Target, a DUF3305 domain-containing protein from Vibrionaceae: MSQQHAARTILEKNEQIWSIECDLVSHEISTGIWVTTQWQLAGFNLSPDKVNERVTALQLHRDERTDYRFNLSSQQPKLFLILDNVEEDSQPNIVSLTASQSVAGQYMDGDYLVLSNDMPLPVQAWMEAFIGRHGELLEQRRKKRKGAGRASGN

Starting design, a 63-residue minibinder: SREEKIAIIKAFIDNLETQLYLLNLMIYPAESGGKSSRKLEKKYEETLAELFEMKAALRELQQ

Predicted starting complex, target first:
Amino acid sequence: MSQQHAARTILEKNEQIWSIECDLVSHEISTGIWVTTQWQLAGFNLSPDKVNERVTALQLHRDERTDYRFNLSSQQPKLFLILDNVEEDSQPNIVSLTASQSVAGQYMDGDYLVLSNDMPLPVQAWMEAFIGRHGELLEQRRKKRKGAGRASGN
Amino acid sequence: SREEKIAIIKAFIDNLETQLYLLNLMIYPAESGGKSSRKLEKKYEETLAELFEMKAALRELQQ
């Protein structure tokens, strides 16, 4: 069961939420006698005019800040789009758009498709501002961060 | 066109590399000595094989 509303009924842009339209396109790929549909996240529209099924909220959460710093410091910061319903003839359903690789990774153990594309520079700046506002207010004596898995692949 | 096909395959390669990155993160947590699941490991192997096929296809187009 798809968990909830990636699509929104209103358009928002504030310090924590940015309604973004995902440019989701399909390509058909032939492999011998089979034709399969390949989905691509081709980009983002940061200023959509109206709500539609490709508009979803990118919401920032304070407990994901470590992931955001890791993402922003990578070779190429990314946004991750989680889709379900990919095997049907209809358009896939957007489950979530996130900047957290940990959140995105949790969907790899199921019938989801995770796509990514470069995080637009305005989103990077917006996210850095979020981290700056919340990074020093409440972080006095935290337990040590875990040595998290790195982005470098195996 | 040939250039369009190259761009599409490169985008697919990027997506497959992202998927491998996320799978690796879930299979091998850094400090816990993580325990892989057979499902995740199988998906990793399938994704890696797909990546090799796409990279081979890309090399063919770029010759």

The site combines target strands, bearing Gln38, Phe80 and Val114 to Ser116, with a helix that presents Gln101 to Met108. The binder's first helix lies across both, while its second reaches the target loop around Asp109. All structures and binding outcomes here are computed predictions, and none has been measured. Each variant is made from the best design so far, called the reference.

## Variant 1: L22Q and Y44T

Binder Leu22, in the first helix, nestles among target Phe80, Gln101, Ala104, Gly105, Met108 and Val114. Tyr44, in the binder's second helix, has no stable target contact. Where L22Q and Y44T are made, predicted affinity falls sharply. Gln22 keeps only target Phe80, Gln101 and Met108. A polar amide probably suits this largely nonpolar pocket poorly, although Y44T may contribute.

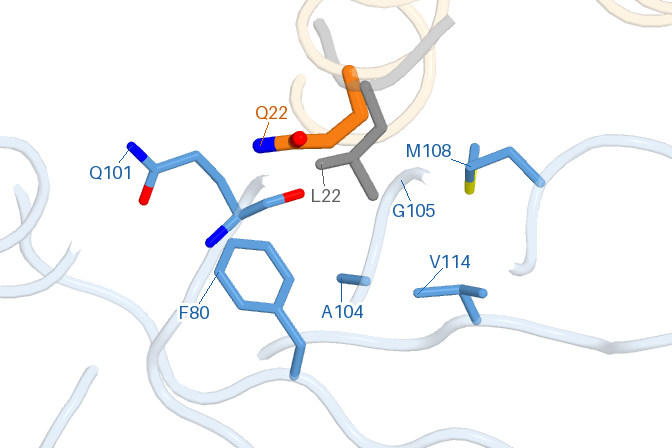
L22Q beside target Phe80, Gln101 and Met108, with the old side chain gray, the new one orange and target residues blue. Throughout, dashed lines are the polar contacts of just the one model drawn; the text counts only contacts that most of the models share.

## Variant 2: L22Y and M26G

These substitutions replace the same leucine and binder Met26, which rests against target Gly105 and Gln106. The variant is predicted to perform far worse than the reference. Tyr22 retains only target Phe80 and Gln101, Gly26 makes no lasting contact, and the binder shifts. Tyrosine may be too bulky, while glycine removes a side chain and may weaken the helix.

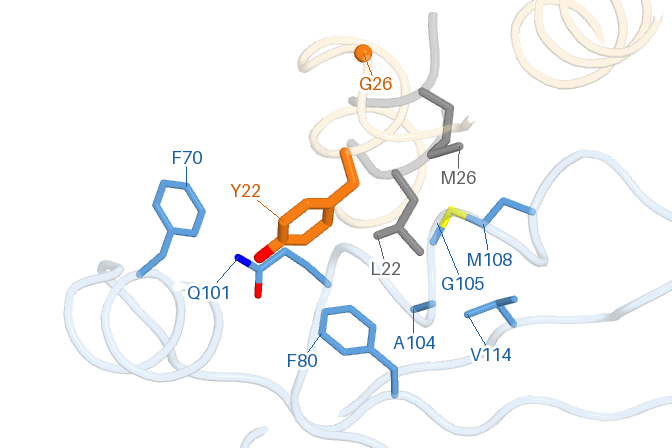
L22Y and M26G with target residues including Phe80, Gln101, Gly105 and Met108.

## Variant 3: M54F

Met54, in the binder's second helix, has no consistent contact with the target. In the M54F variant, predicted recognition of the target is better. Phe54 grazes target Ile29, and binder Asp14 gains a salt bridge to target Lys78. The ring may fill space at the interface edge, though so light a contact explains little. M54F is carried forward.

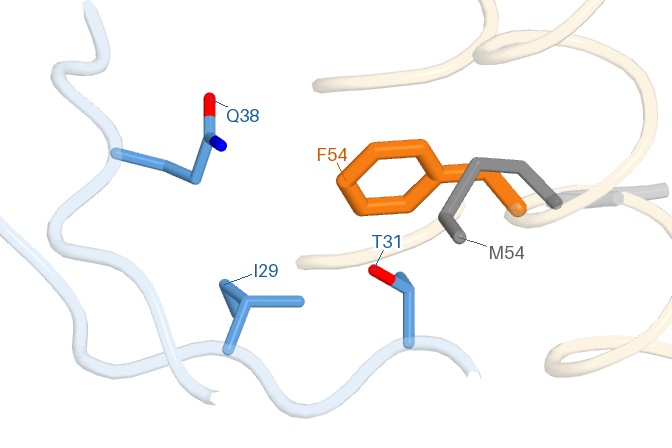
M54F near target Ile29, Thr31 and Gln38.

## Variant 4: T18V and A57L

Binder Thr18 lies against target Phe80 and hydrogen-bonds to target Ser116, while Ala57 in the second helix has no stable partner. Where T18V and A57L are made, predicted affinity climbs. Val18 stays against Phe80, binder Asn15 gains a hydrogen bond to Ser116, and Leu57 brushes target Ile29 and Ser30. Valine plausibly suits the aromatic ring while Asn15 satisfies the serine, but neither substitution is tested alone. Both enter the reference.

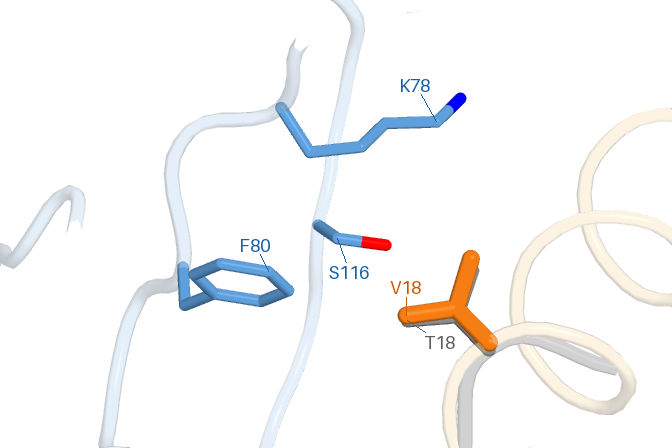
T18V with target Lys78, Phe80 and Ser116.

## Variant 5: L23R and S36A

Binder Leu23 contacts target Met108, and Ser36 in the binder's loop just reaches target Asp109. Against the target, this variant is predicted to perform worse than the reference. Arg23 still meets Met108 and adds a hydrogen bond to its backbone, while Ala36 loses touch. The new bond may not repay placing a charge beside methionine, or the loop may miss its serine.

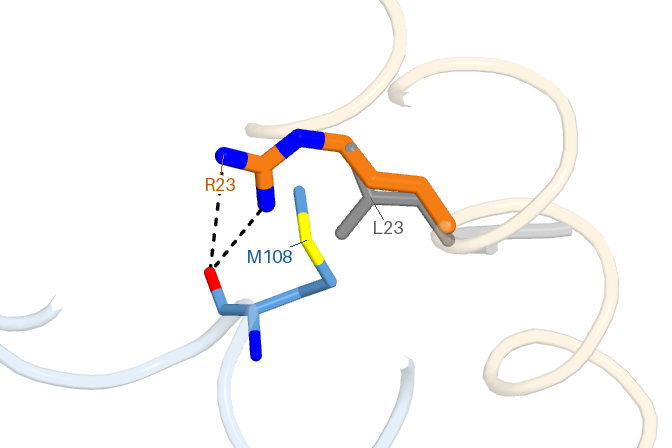
L23R beside target Met108.

## Variant 6: D14E and E50Q

Binder Asp14 has no persistent contact in the current reference, and Glu50 in the second helix lightly touches target Gln38. In the D14E and E50Q variant, predicted recognition is intact. Glu14 remains unengaged, and Gln50 hydrogen-bonds to Gln38, perhaps merely replacing a bond to water. Neither substitution is kept.

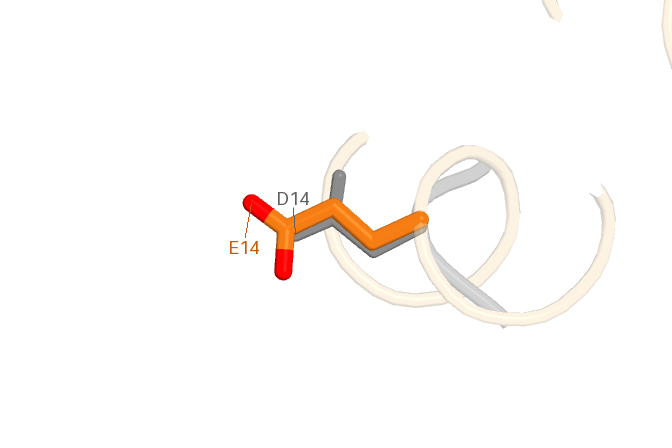
D14E, with no target residue near enough to be drawn.

## Variant 7: V18H and L25N

In the binder's first helix, Val18 sits against target Phe80 and Leu25 against target Gln101. Where V18H and L25N are made, predicted affinity drops steeply. His18 meets target Lys78 instead of Phe80, and both Asn25 and binder Tyr21 lose contact with Gln101. Lost nonpolar packing at either position is a likely cause. The returning salt bridge from binder Asp14 to target Lys78 does not compensate.

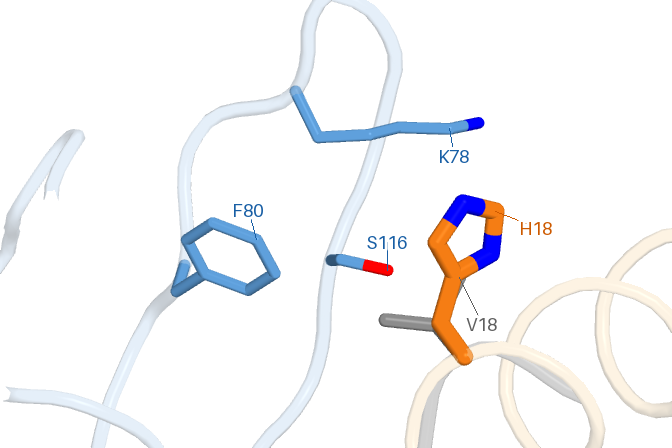
V18H with target Lys78, Phe80 and Ser116.

## Variant 8: E50Q

Binder Glu50, at the fringe of target Gln38, now changes alone. The E50Q variant is predicted to perform on par with the reference. The hydrogen bond to Gln38 forms again, suggesting that it is worth little and that D14E was masking no benefit. The reference keeps Glu50.

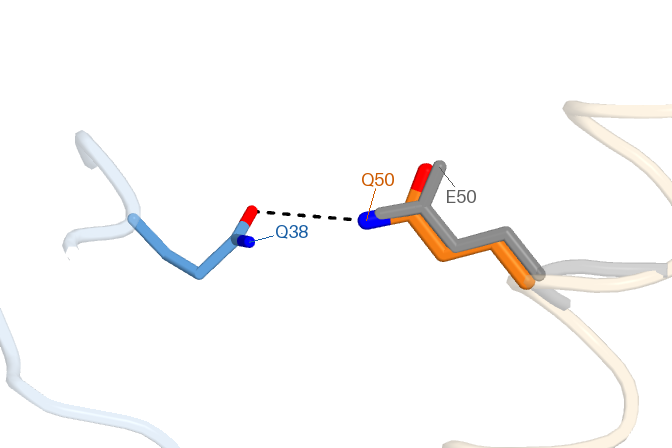
E50Q beside target Gln38.

## Variant 9: Y21F

Tyr21, in the binder's first helix, leans on target Gln101. In the Y21F variant, modelled recognition is essentially unchanged. Phe21 keeps that contact and also reaches target Phe70. The hydroxyl seems dispensable, but the added contact brings no clear gain, and Tyr21 stays.

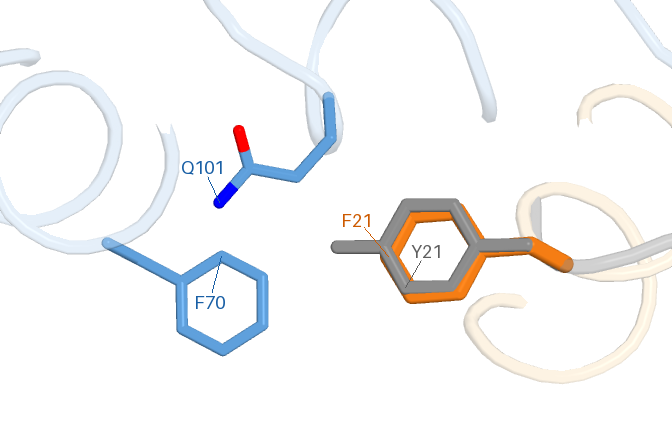
Y21F with target Phe70 and Gln101.

## Variant 10: I9E and L23S

In the binder's first helix, Ile9 skims target Ile29 and Leu23 rests on target Met108. Where I9E and L23S are made, predicted affinity slips. Glu9 still grazes Ile29, but Ser23 hardly reaches Met108, and binder Phe12 loses target Trp39. Both substitutions put polar groups beside nonpolar side chains, so either could be responsible.

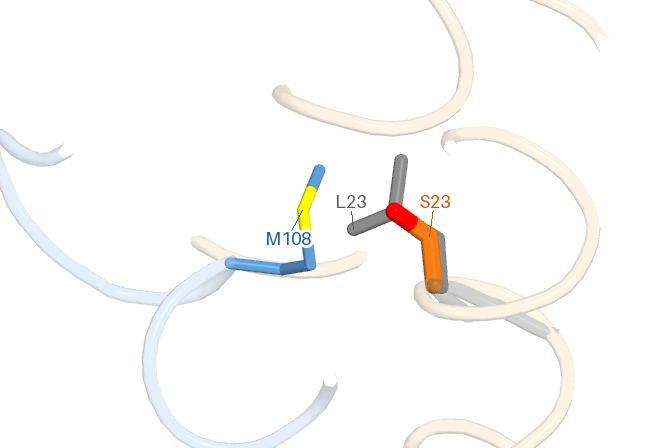
L23S beside target Met108.

## Variant 11: N15V and L23M

Binder Asn15 touches target Leu115 and hydrogen-bonds to both the backbone and side chain of target Ser116. Binder Leu23 adjoins target Met108. Against the target, this variant is predicted to perform far worse than the reference. Val15 keeps the Leu115 contact but cannot make those bonds, whereas Met23 preserves the contact with Met108. This points to the loss of Asn15, although the pairing leaves it unproven.

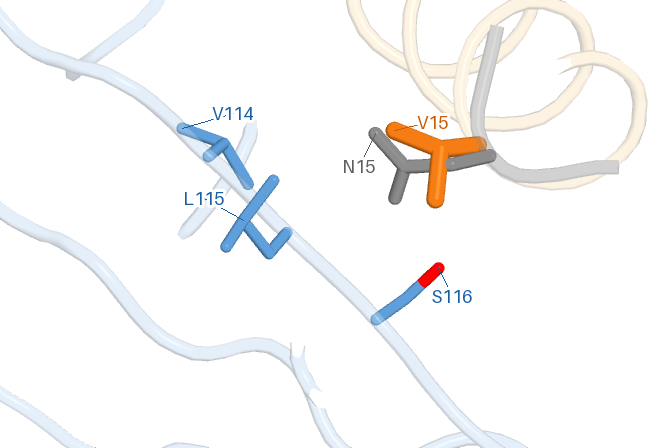
N15V with target Val114, Leu115 and Ser116.

## Variant 12: F12L and P29K

Binder Phe12 spreads over target His27, Ile29, Gln38, Trp39 and Gln40. Pro29, late in the same binder helix, has no stable contact. In the F12L and P29K variant, predicted recognition is better. Leu12 touches only target Ile29 and Gln38, and Lys29 hydrogen-bonds to target Ser102. Leucine may fit the strands more easily, and replacing proline may relax the helix while adding a bond. Their shares are unknown, and both are carried forward.

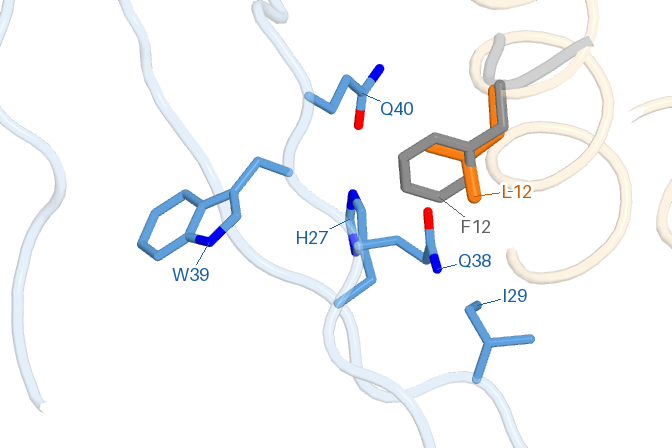
F12L with target His27, Ile29, Gln38, Trp39 and Gln40.

## Variant 13: K39F

Lys39, in the binder's second helix, lies alongside target Asp109. Where K39F is made, predicted affinity falls sharply. Phe39 still touches Asp109, but the binder moves, parting its Leu40 from Asp109 and its Ile9 from target Ile29. An aromatic ring is probably a poor replacement for a flexible positive side chain beside this acidic residue.

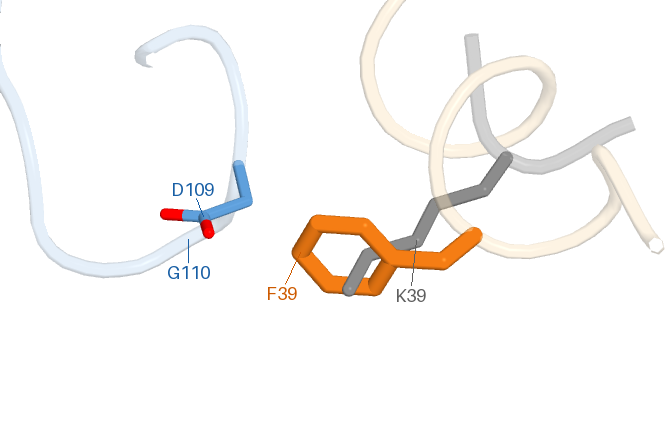
K39F near target Asp109 and Gly110.

## Variant 14: Y21F

Binder Tyr21, still against target Gln101, is replaced again, now with Leu12 and Lys29 present. The variant is predicted to perform on par with the reference. Phe21 again adds target Phe70, and binder Lys39 gains a hydrogen bond to the backbone of target Asp109. Either ring appears to serve in both backgrounds, and the reference is unchanged.

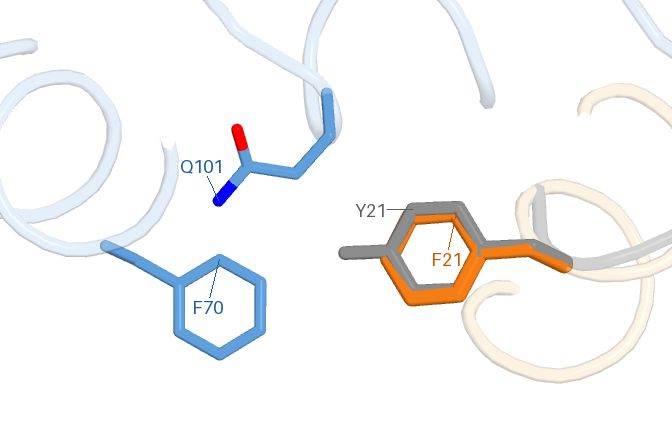
Y21F beside target Phe70 and Gln101.

## Variant 15: K39R

Binder Lys39, next to target Asp109, becomes arginine. In the K39R variant, predicted recognition is intact. Arg39 forms a salt bridge with Asp109. Together with K39F, this suggests that a long, positive side chain suits the position, with little to choose between the two. Lys39 stays.

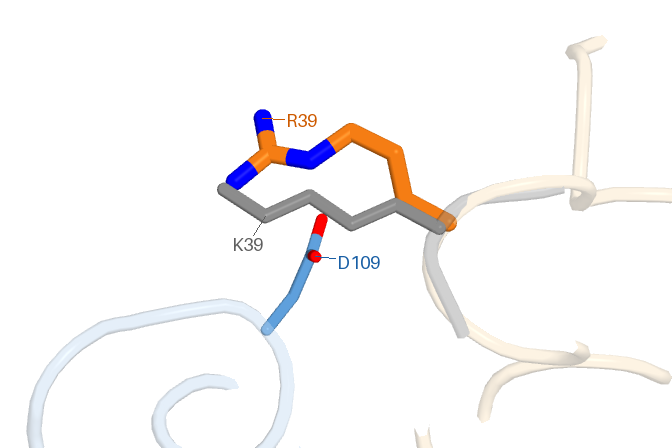
K39R beside target Asp109.

## Variant 16: K29S

Binder Lys29 donates a hydrogen bond to target Ser102. Where K29S is made, predicted affinity drops steeply. The variant cannot be placed reliably on the target, so its contacts are unknown. Serine may be too short to reach Ser102, but earlier designs with Pro29 and Phe12 dock without that bond, so its loss is an incomplete explanation.

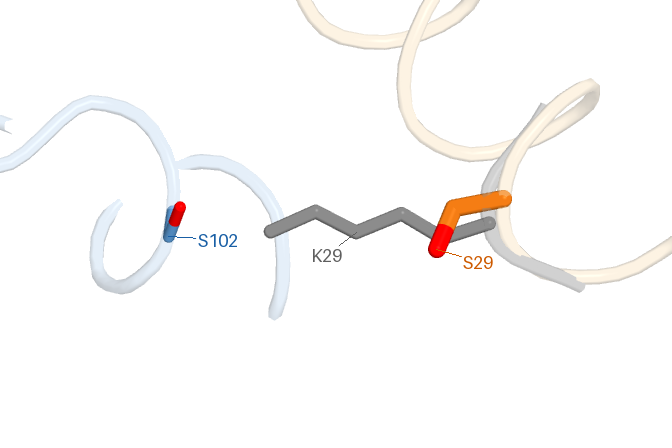
K29S laid onto the reference's pose, with target Ser102.

## The resulting design

The best design is variant 12, which carries F12L, T18V, P29K, M54F and A57L and is predicted to bind far better than the start. Its interface is modelled with confidence, and binder Phe54 now rests against target Gln38.

Final sequence: SREEKIAIIKALIDNLEVQLYLLNLMIYKAESGGKSSRKLEKKYEETLAELFEFKALLRELQQ

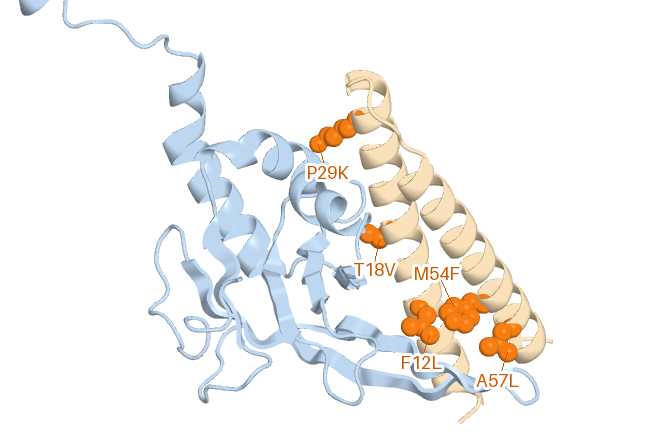
The final complex, with the target pale blue, the binder pale orange and side chains that differ from the start as orange spheres.

## What the target wants

The predictions favor a binder helix with a nonpolar face: Leu22 in the pocket between target Phe80 and Met108, a compact Val18 against Phe80, and Leu23 against Met108. Binder Leu25, Met26 and either tyrosine or phenylalanine at position 21 cover the target helix. Beside this face, binder Asn15 bonds to target Ser116, and binder Gln19, never varied, bonds to the backbone of target Val114.

Toward the edges, the favored binder has Leu12 on the target strands together with Lys29 reaching target Ser102, and lysine or arginine at position 39 beside target Asp109. In its second helix, Phe54 helps and Leu57 may do so.

The predictions argue against polar or oversized replacements on the nonpolar face and against removing the Asn15 amide, though that evidence comes from paired substitutions. Serine at binder position 29 and phenylalanine at 39 are each strongly disfavored alone. Extra polar bonds to target Gln38 or Asp109 bring no clear predicted gain, so the central packing and the bonds to target Ser116 deserve priority.